# Mutating a nanobody against an AbiEii/AbiGii family toxin

The target is a nucleotidyl transferase AbiEii/AbiGii toxin family protein from Bacillota.

Target sequence: MKVQSIERTLADKIFAICDYYLQDNITRHSRHLYDIYKLLPLVPLDDTFKNLILEVRNIRATSPICPSANPNISISKLLRQIVEKQSYKTDYDTLTIGLLDEKIPYNTAITALLEIIKSNIFE

Starting nanobody (VHH), numbered sequentially along the chain: QVQLVESGGGLVQAGGSLRLSCAASGFTVSERSMYWYRQAPGKEREWVAAIYDKVDFTEYADSVKGRFTISRDNAKNTVYLQMNSLKPEDTAVYYCYVNVGGGYWGQGTQVTVSA

Folding the sequences together gives this model.
């Protein structure tokens, strides 16, 4: 099994939450929102991470199940839509919250997406 | 009740064209991402094309890129697959697919491409 860095894991999960959103496949996937919230403080949002995002995007773009990797698709726009529409809220409140040791509410977990948007790291 | 009904399949010579239709009911096609898949005898069902509602974007499997075009007519609540330059390898049952609180498939339409 390949060991994946925390930075790579965060990048993959950000793409994944966008892919599930694009694919109307929200159910049982809101756990990624919690995971992003827990991982974000561990990853500096710097030029090194920006370069890793580009690498991850290139790898994912070879897969038909990763539409968000397409360079013509704006990750920041998708994240803003997810926040505004609360697309993951129902799944999070009904399924994910019950699986967490620490009961992090949806409104707390979603702040990670707001921080990612504000950073412009996906520009 | 969500329902997908494919039509437009048939027998065509290699190099020919067909247009498949997927008539949808129980949901609005403009509010969902819609997909075409195909399954040849003895093979796994494979993704062919996608049209997304949340972005203005269509996507295709490498094997059909440049030959097939997915589109939709929101007034008719219908998704299309225009298939050009058909090859014998395109012979399959073609299915449309949507996720509306769960995955829904049509019954499929047979496409047969003769050499």
């Amino acid at each position: 099994m390949k060991v994946q860095s925390i930075e790579r894991t965060l990048a993959d999960k950000i793409f994944a939450i966008c892919d599930y959103y694009l694919q109307d496949n929200i159910t049982r996937h809101s756990r990624h929102l919690y995971d992003i919230y827990k991982l974000l403080p561990l990853v500096p949002l710097d030029d090194t991470f920006k370069n890793l995002i580009l690498e991850v995007r290139n790898i994912r773009a070879t897969s038909p199940i990763c539409p968000s990797a397409n360079p013509n698709i704006s990750i920041s726009k998708l994240l803003r839509q997810i926040v505004e529409k609360q697309s993951y809220k129902t799944d999070y409140d009904t399924l994910t919250i019950g699986l967490l040791d620490e009961k992090i509410p949806y409104n707390t977990a979603i702040t990670a997406l707001l921080e990612i948007i504000k950073s412009n790291i996906f520009e | 009740q969500v329902q997908l009904v494919e039509s437009g399949g048939g027998l065509v010579q290699a190099g020919g064209s067909l247009r498949l239709s997927c008539a949808a009911s129980g949901f609005t096609v403009s509010e969902r991402s819609m997909y075409w898949y195909r399954q040849a005898p003895g093979k796994e069902r494979e993704w062919v094309a996608a049209i997304y509602d949340k972005v203005d974007f269509t996507e295709y499997a490498d094997s059909v890129k440049g030959r097939f075009t997915i589109s939709r007519d929101n007034a008719k609540n219908t998704v299309y697959l225009q298939m050009n330059s058909l090859k014998p390898e395109d012979t399959a049952v073609y299915y449309c697919y949507v996720n509306v609180g769960g995955g829904y498939w049509g019954q499929g339409t047979q496409v047969t491409v003769s050499a």

All structures and outcomes here are computed predictions, and none has been verified by measurement.

## The center of CDR2

The first step is Y52T, and this mutant should bind the target far less avidly than the starting design. The binder's Tyr52 rests against the target's Leu22 and Pro67, nonpolar side chains well suited to an aromatic ring. Threonine is short and branched, so it probably cannot span them, and the mutant has no reliable modelled position on the target. The starting design remains the template, meaning the best design so far, on which each step builds.

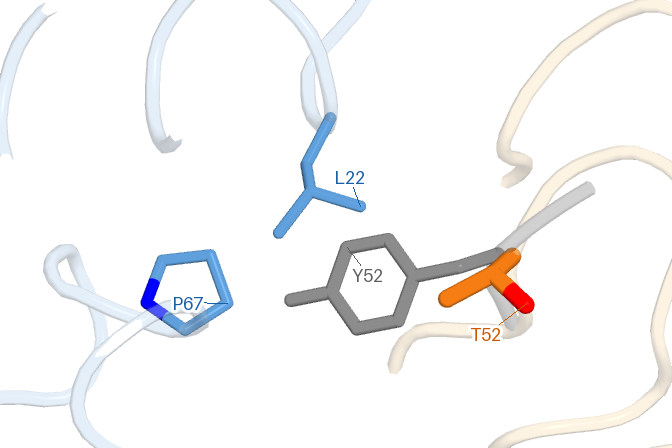
Y52T laid onto the template's pose, with the old side chain in gray, the new one in orange and target residues Leu22 and Pro67 in blue. The close-ups each come from a single predicted structure, whose polar contacts are dashed; some don't hold up in repeat predictions, and the text doesn't count them.

Next comes D53S, which is predicted to hurt binding. The binder's Asp53 sits close to the target's Asp24, and removing one of two neighboring negative charges would ordinarily seem helpful. Yet the serine variant finds no convincing pose, a result the contacts do not explain. Asp53 stays.

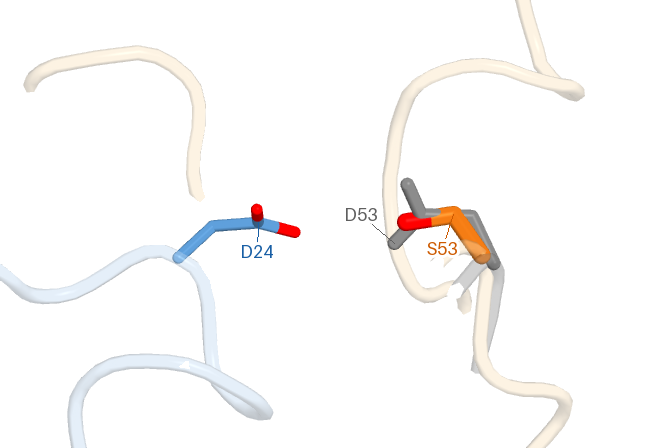
D53S beside the target's Asp24.

The Y52A mutant is classed as affinity-reducing in the prediction. Alanine leaves only a methyl group where the ring met the target's Leu22 and Pro67, and the binder's placement becomes uncertain. Lost packing is the likely cause, though it does not tell us why alanine costs less than threonine. The template is unchanged.

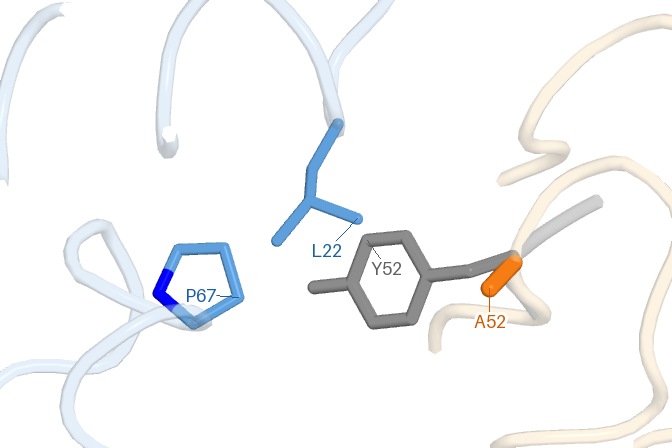
Y52A overlaid on the template's pose, with the target's Leu22 and Pro67.

With R32K and Y52V together, the binder should hold the target much less tightly than the template does. Its Arg32, in CDR1, only grazes the target's Asp24, and lysine preserves the positive charge. Valine at 52 is hydrophobic but lacks the ring's reach toward the target's Leu22 and Pro67. No dependable pose emerges. The earlier steps make Y52V the stronger suspect, but the two effects are not separated, and neither mutation is kept.

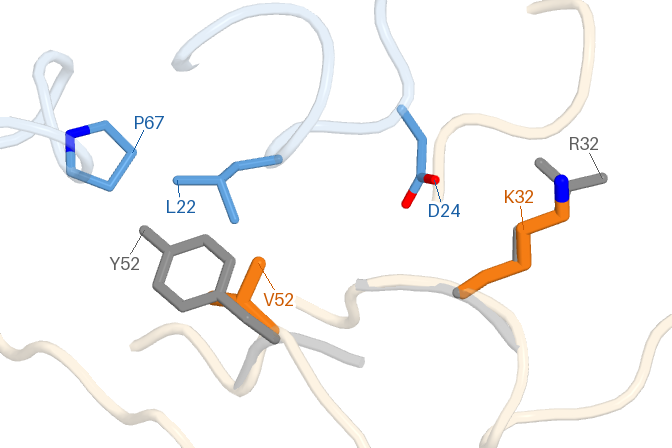
Y52V and R32K on the template's pose, near the target's Leu22, Asp24 and Pro67.

## The CDR2 flank by the target's Asn70 and Ile73

Binding is next evaluated for F57L, which is predicted to help. The binder's Phe57 lies against the target's Asn70 and Ile73, and leucine keeps both partners. Elsewhere, the binder's Ser33 loses its side-chain hydrogen bond to the target's Asp24. A smaller, more flexible hydrophobic group may fit this target loop more comfortably, although the contacts alone do not account for the gain. The F57L design becomes the template.

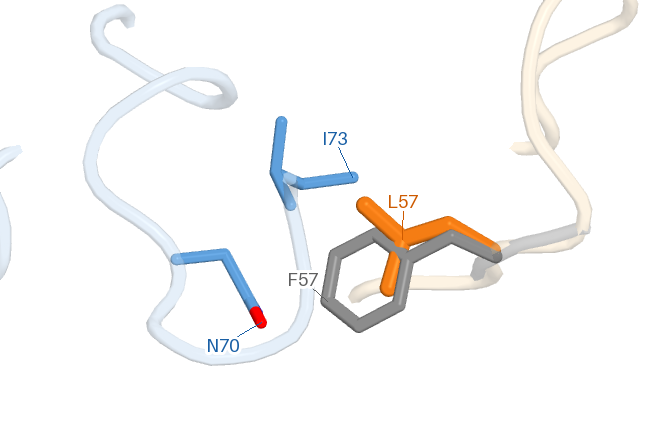
F57L with the target's Asn70 and Ile73.

## The loops around the target's Leu22 and Asp24

For Y52N, the computed verdict is strongly affinity-reducing. Asparagine puts a small polar amide where the binder's ring covered the target's Leu22 and Pro67, and the complex no longer settles into a clear arrangement. Hydrogen-bonding ability is apparently no substitute for that packing, so the template keeps Tyr52.

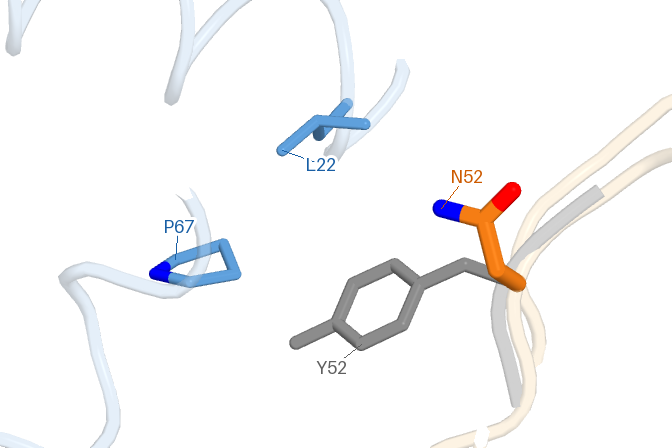
Y52N superimposed on the template's pose, next to the target's Leu22 and Pro67.

The triple mutant R32F, Y52R and K54Q should bind less avidly than the template. In the current template, the binder's Arg32 and Lys54 both form salt bridges with the target's Asp24. Lys54 also leans on the target's Tyr21 and Leu22, beside the patch that Tyr52 covers.

The mutant docks somewhere else. Its Arg52 hydrogen-bonds to the backbone of the target's Tyr37, lies against Tyr37 and Pro41, and pairs with Glu115. Its Gln54 meets the target's Thr111, while Phe32 just brushes the target's Lys118. These plausible contacts apparently do not make up for the original site, and all three mutations are dropped.

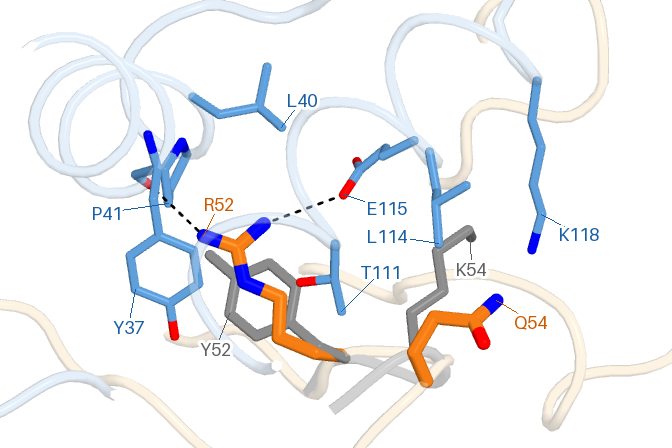
Y52R and K54Q, with the old binder laid onto the new pose among target residues including Tyr37, Pro41, Thr111 and Glu115.

Combining R32Y with D53R is predicted to hurt binding badly. Tyrosine at binder position 32 cannot keep the salt bridge to the target's Asp24. Arginine at 53 could in principle replace it while removing a repulsion, but no trustworthy pose supports that idea. Moving the positive charge this way does not appear to work, and the template stands.

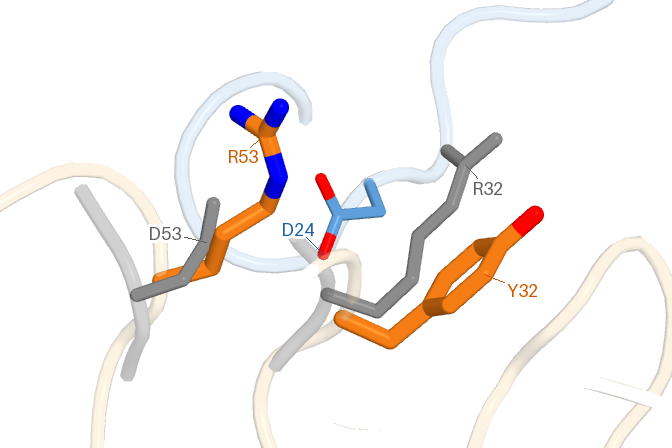
D53R and R32Y around the target's Asp24.

Y52L is modelled as strongly affinity-reducing. Leucine is a reasonable chemical match for the target's Leu22 and Pro67, yet the binder is left without a well-defined docking position. This suggests that position 52 needs more than hydrophobicity, perhaps the length and flat face of tyrosine. The mutation is discarded.

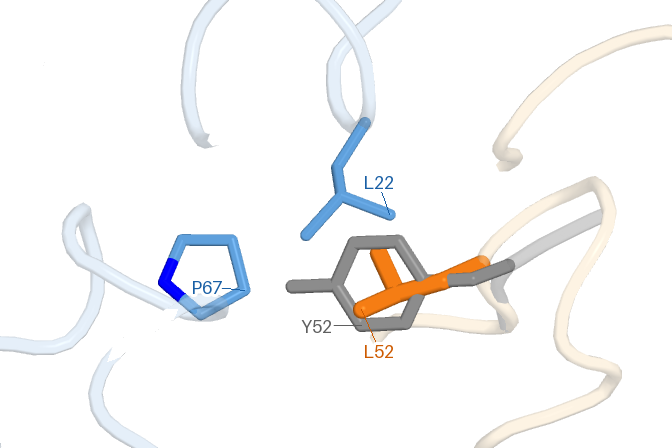
Y52L placed on the template's pose, alongside the target's Leu22 and Pro67.

A mutant carrying T28A, D53S and K54G should bind far more weakly than the template. The binder's Thr28, in CDR1, has no consistent target contact, and D53S was unfavorable alone in the starting design. Glycine at 54 removes both the chain that lies on the target's Tyr21 and Leu22 and the charge that pairs with Asp24. That loss plausibly contributes, but the pose is unresolved and the blame cannot be divided. None of the three carries forward.

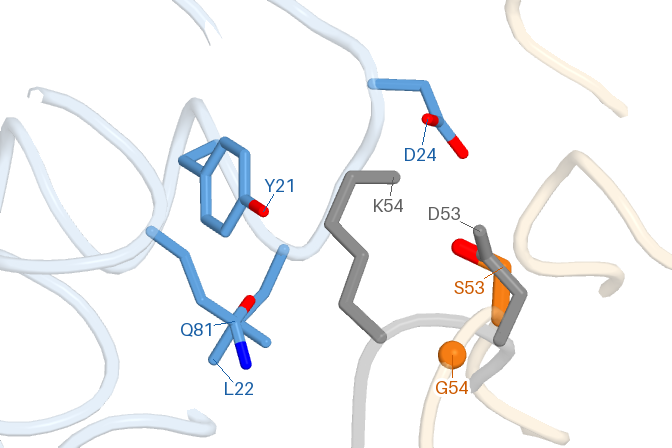
K54G and D53S on the template's pose, with the target's Tyr21, Leu22, Asp24 and Gln81.

The next step evaluates R32E, which is expected to hurt binding severely. It turns the binder's salt bridge with the target's Asp24 into a potential clash of like charges, with the binder's Asp53 already close to that same carboxylate. No credible complex results, probably because too much negative charge gathers in one place. Arg32 is retained.

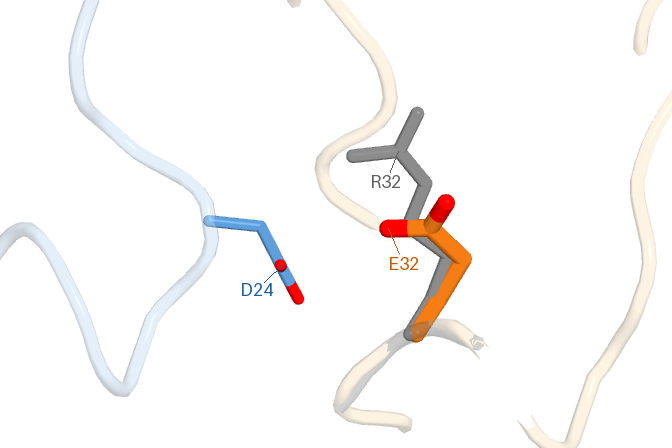
R32E overlaid on the template's pose, near the target's Asp24.

Taken together, Y52K, K54R and N99F are predicted to be strongly affinity-reducing. The binder loses its ring against the target's Leu22 and Pro67, while position 54 keeps its charge in a bulkier form. In CDR3, Asn99 touches the target's Asp24 and hydrogen-bonds to its backbone, a bond phenylalanine's side chain cannot make. The mutant cannot be placed with confidence, and any of these changes could contribute. The template stays as it is.

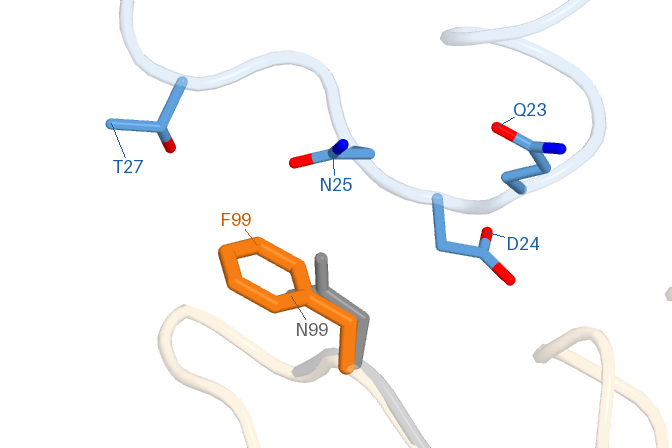
N99F on the template's pose, with the target's Gln23, Asp24, Asn25 and Thr27.

## CDR1 and the length of CDR2

The S33A and E59V double mutant should bind the target more avidly than the template. In CDR1, alanine gives up serine's hydrogen bond to the backbone of the target's Leu22 but keeps its own backbone hydrogen bond to the target's Asp24. In CDR2, Glu59 rests on the target's Pro67, whereas valine only skims the target's Asn70.

Since contacts are mostly lost, they offer no clear reason for the improvement, though the serine hydroxyl seems dispensable. Both mutations enter the template, with neither credited individually.

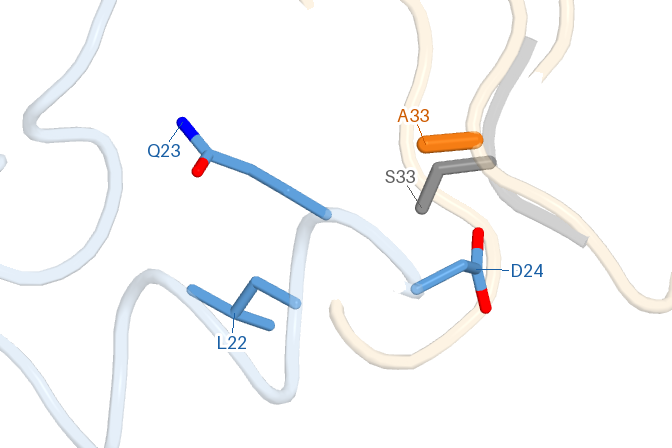
S33A beside the target's Leu22, Gln23 and Asp24.

Pairing E31D with D53H hurts predicted binding. Binder position 31 makes only glancing contact with the target's Asp24, whichever acid it carries. His53 replaces the like-charge pairing with a hydrogen bond to Asp24, and the binder's Ala33 gains contact with the target's Gln23. However, the binder's Arg32 loses its salt bridge to Asp24. The cost could come from that trade or from the shorter acid at 31, and the pair is not adopted.

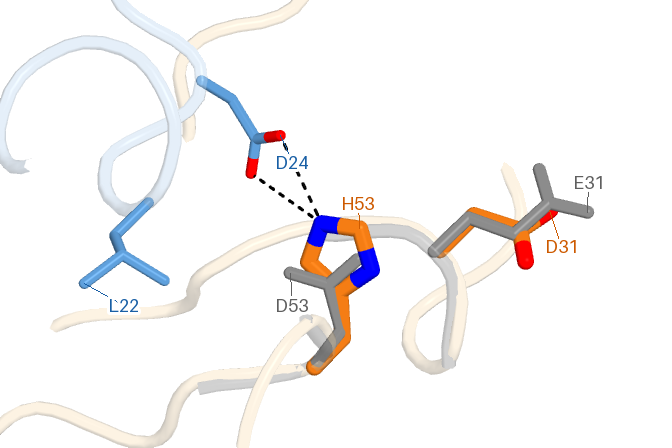
D53H and E31D with the target's Leu22 and Asp24.

For Y52W with D53L, the predicted classification is strongly affinity-reducing. Tryptophan brings a larger ring to the target's Leu22 and Pro67, and leucine puts a nonpolar group next to the target's charged Asp24. Crowding and a poorly solvated carboxylate are both possible, but there is no firm pose to distinguish them. The template keeps its residues.

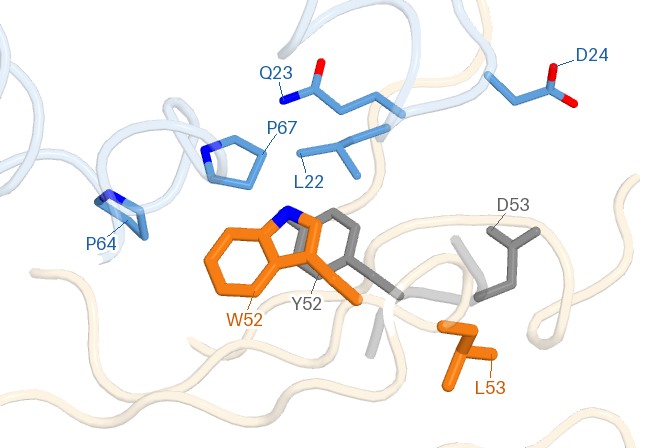
Y52W and D53L among the target's Leu22, Gln23, Asp24, Pro64 and Pro67.

The Y52F mutant should bind less tightly than the template. Unlike the other replacements at this binder position, phenylalanine still sits against the target's Leu22 and Pro67, which suggests that a ring of this size supports the pose. The missing hydroxyl apparently matters too, although no specific hydrogen bond explains why. Tyr52 stays.

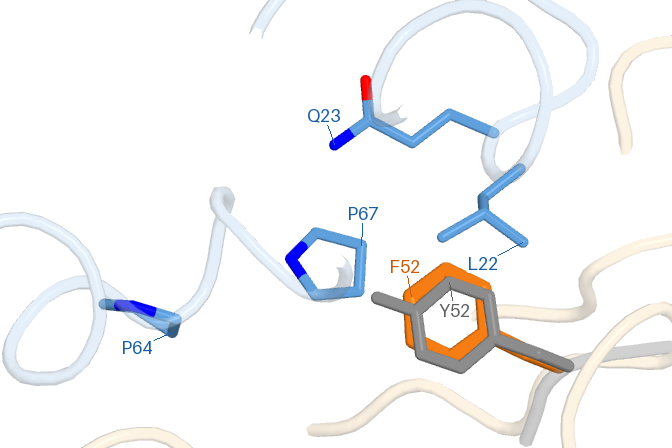
Y52F with the target's Leu22, Gln23, Pro64 and Pro67.

Introducing K54V and V55Y is computed to hurt binding greatly. Valine at binder position 54 cannot form the salt bridge to the target's Asp24 and has less reach toward Tyr21 and Leu22. The binder's Val55 nestles against the target's Leu22 and Ile73, where tyrosine may be too bulky. The binding geometry becomes uncertain, either mutation could be responsible, and both are set aside.

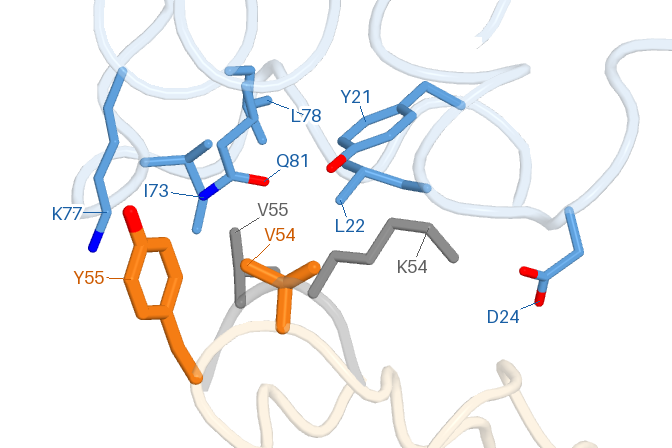
K54V and V55Y on the template's pose, with target residues including Tyr21, Leu22, Asp24 and Ile73.

The combination of D53H, D56P and V59E is predicted to be affinity-enhancing. The binder's His53 both hydrogen-bonds to and presses against the target's Asp24, replacing the like-charge pairing. V59E restores the original glutamate and its contact with the target's Pro67. Position 56 has no lasting target contact before or after, so any effect of proline is probably indirect, perhaps through stiffening CDR2.

Elsewhere, the binder's Ala33 picks up the target's Gln23, its framework Trp47 reaches the target's Ile65, and its Asn99 hydrogen-bonds to the target's Asn25. The binder's Arg32 loses its salt bridge, as it did with E31D and D53H, so that loss is not decisive by itself. Because His53 appears in both a losing and a winning combination, the credit belongs to the set. All three mutations enter the template.

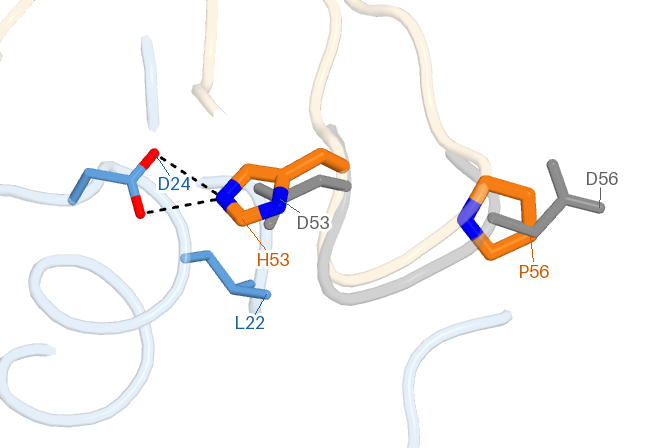
D53H and D56P with the target's Leu22 and Asp24.

## The whole interface

This template is the best design overall and is predicted to bind far better than the start. It differs by S33A, D53H, D56P and F57L.

Final sequence: QVQLVESGGGLVQAGGSLRLSCAASGFTVSERAMYWYRQAPGKEREWVAAIYHKVPLTEYADSVKGRFTISRDNAKNTVYLQMNSLKPEDTAVYYCYVNVGGGYWGQGTQVTVSA

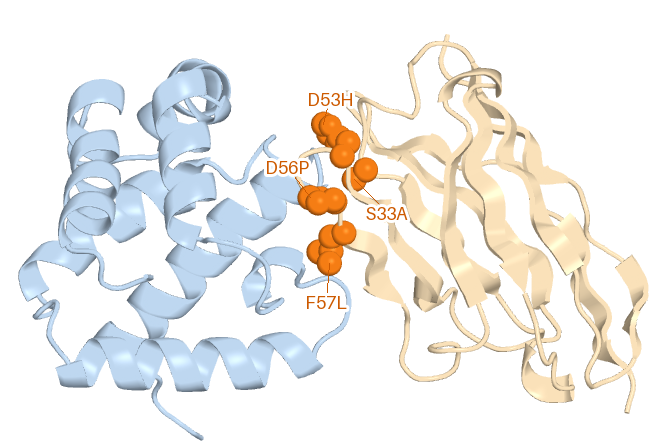
The final complex, with the target in pale blue, the binder in pale orange and side chains that differ from the start as orange spheres.

The predictions favor a binder whose CDR2 covers the target's Leu22, Pro67 and Ile73. The clearest preference is for tyrosine at binder position 52, where even phenylalanine falls short. Modest aliphatic side chains suit the rest of this patch: the binder's Val55 lies on the target's Leu22 and Ile73, and its Leu57 on Pro67, Asn70 and Ile73. The binder's Glu59 adds to the cover on Pro67, and its Trp47 meets the target's Pro64 and Ile65.

Around the target's Asp24, the predictions favor positive or hydrogen-bonding partners. The binder's Lys54 supplies a salt bridge, along with packing and a hydrogen bond to the backbone of the target's Tyr21. Position 33 bonds through its backbone, so alanine appears sufficient, and histidine suits 53 in the company of Pro56 and Glu59. The binder's Asn99 offers a polar partner to the target's Asn25.

The changes to avoid, by these predictions, are replacing the binder's Tyr52, putting an acid at 32 and shrinking 53 to serine. Lys54 is also best left in place, although that evidence comes only from combined mutations.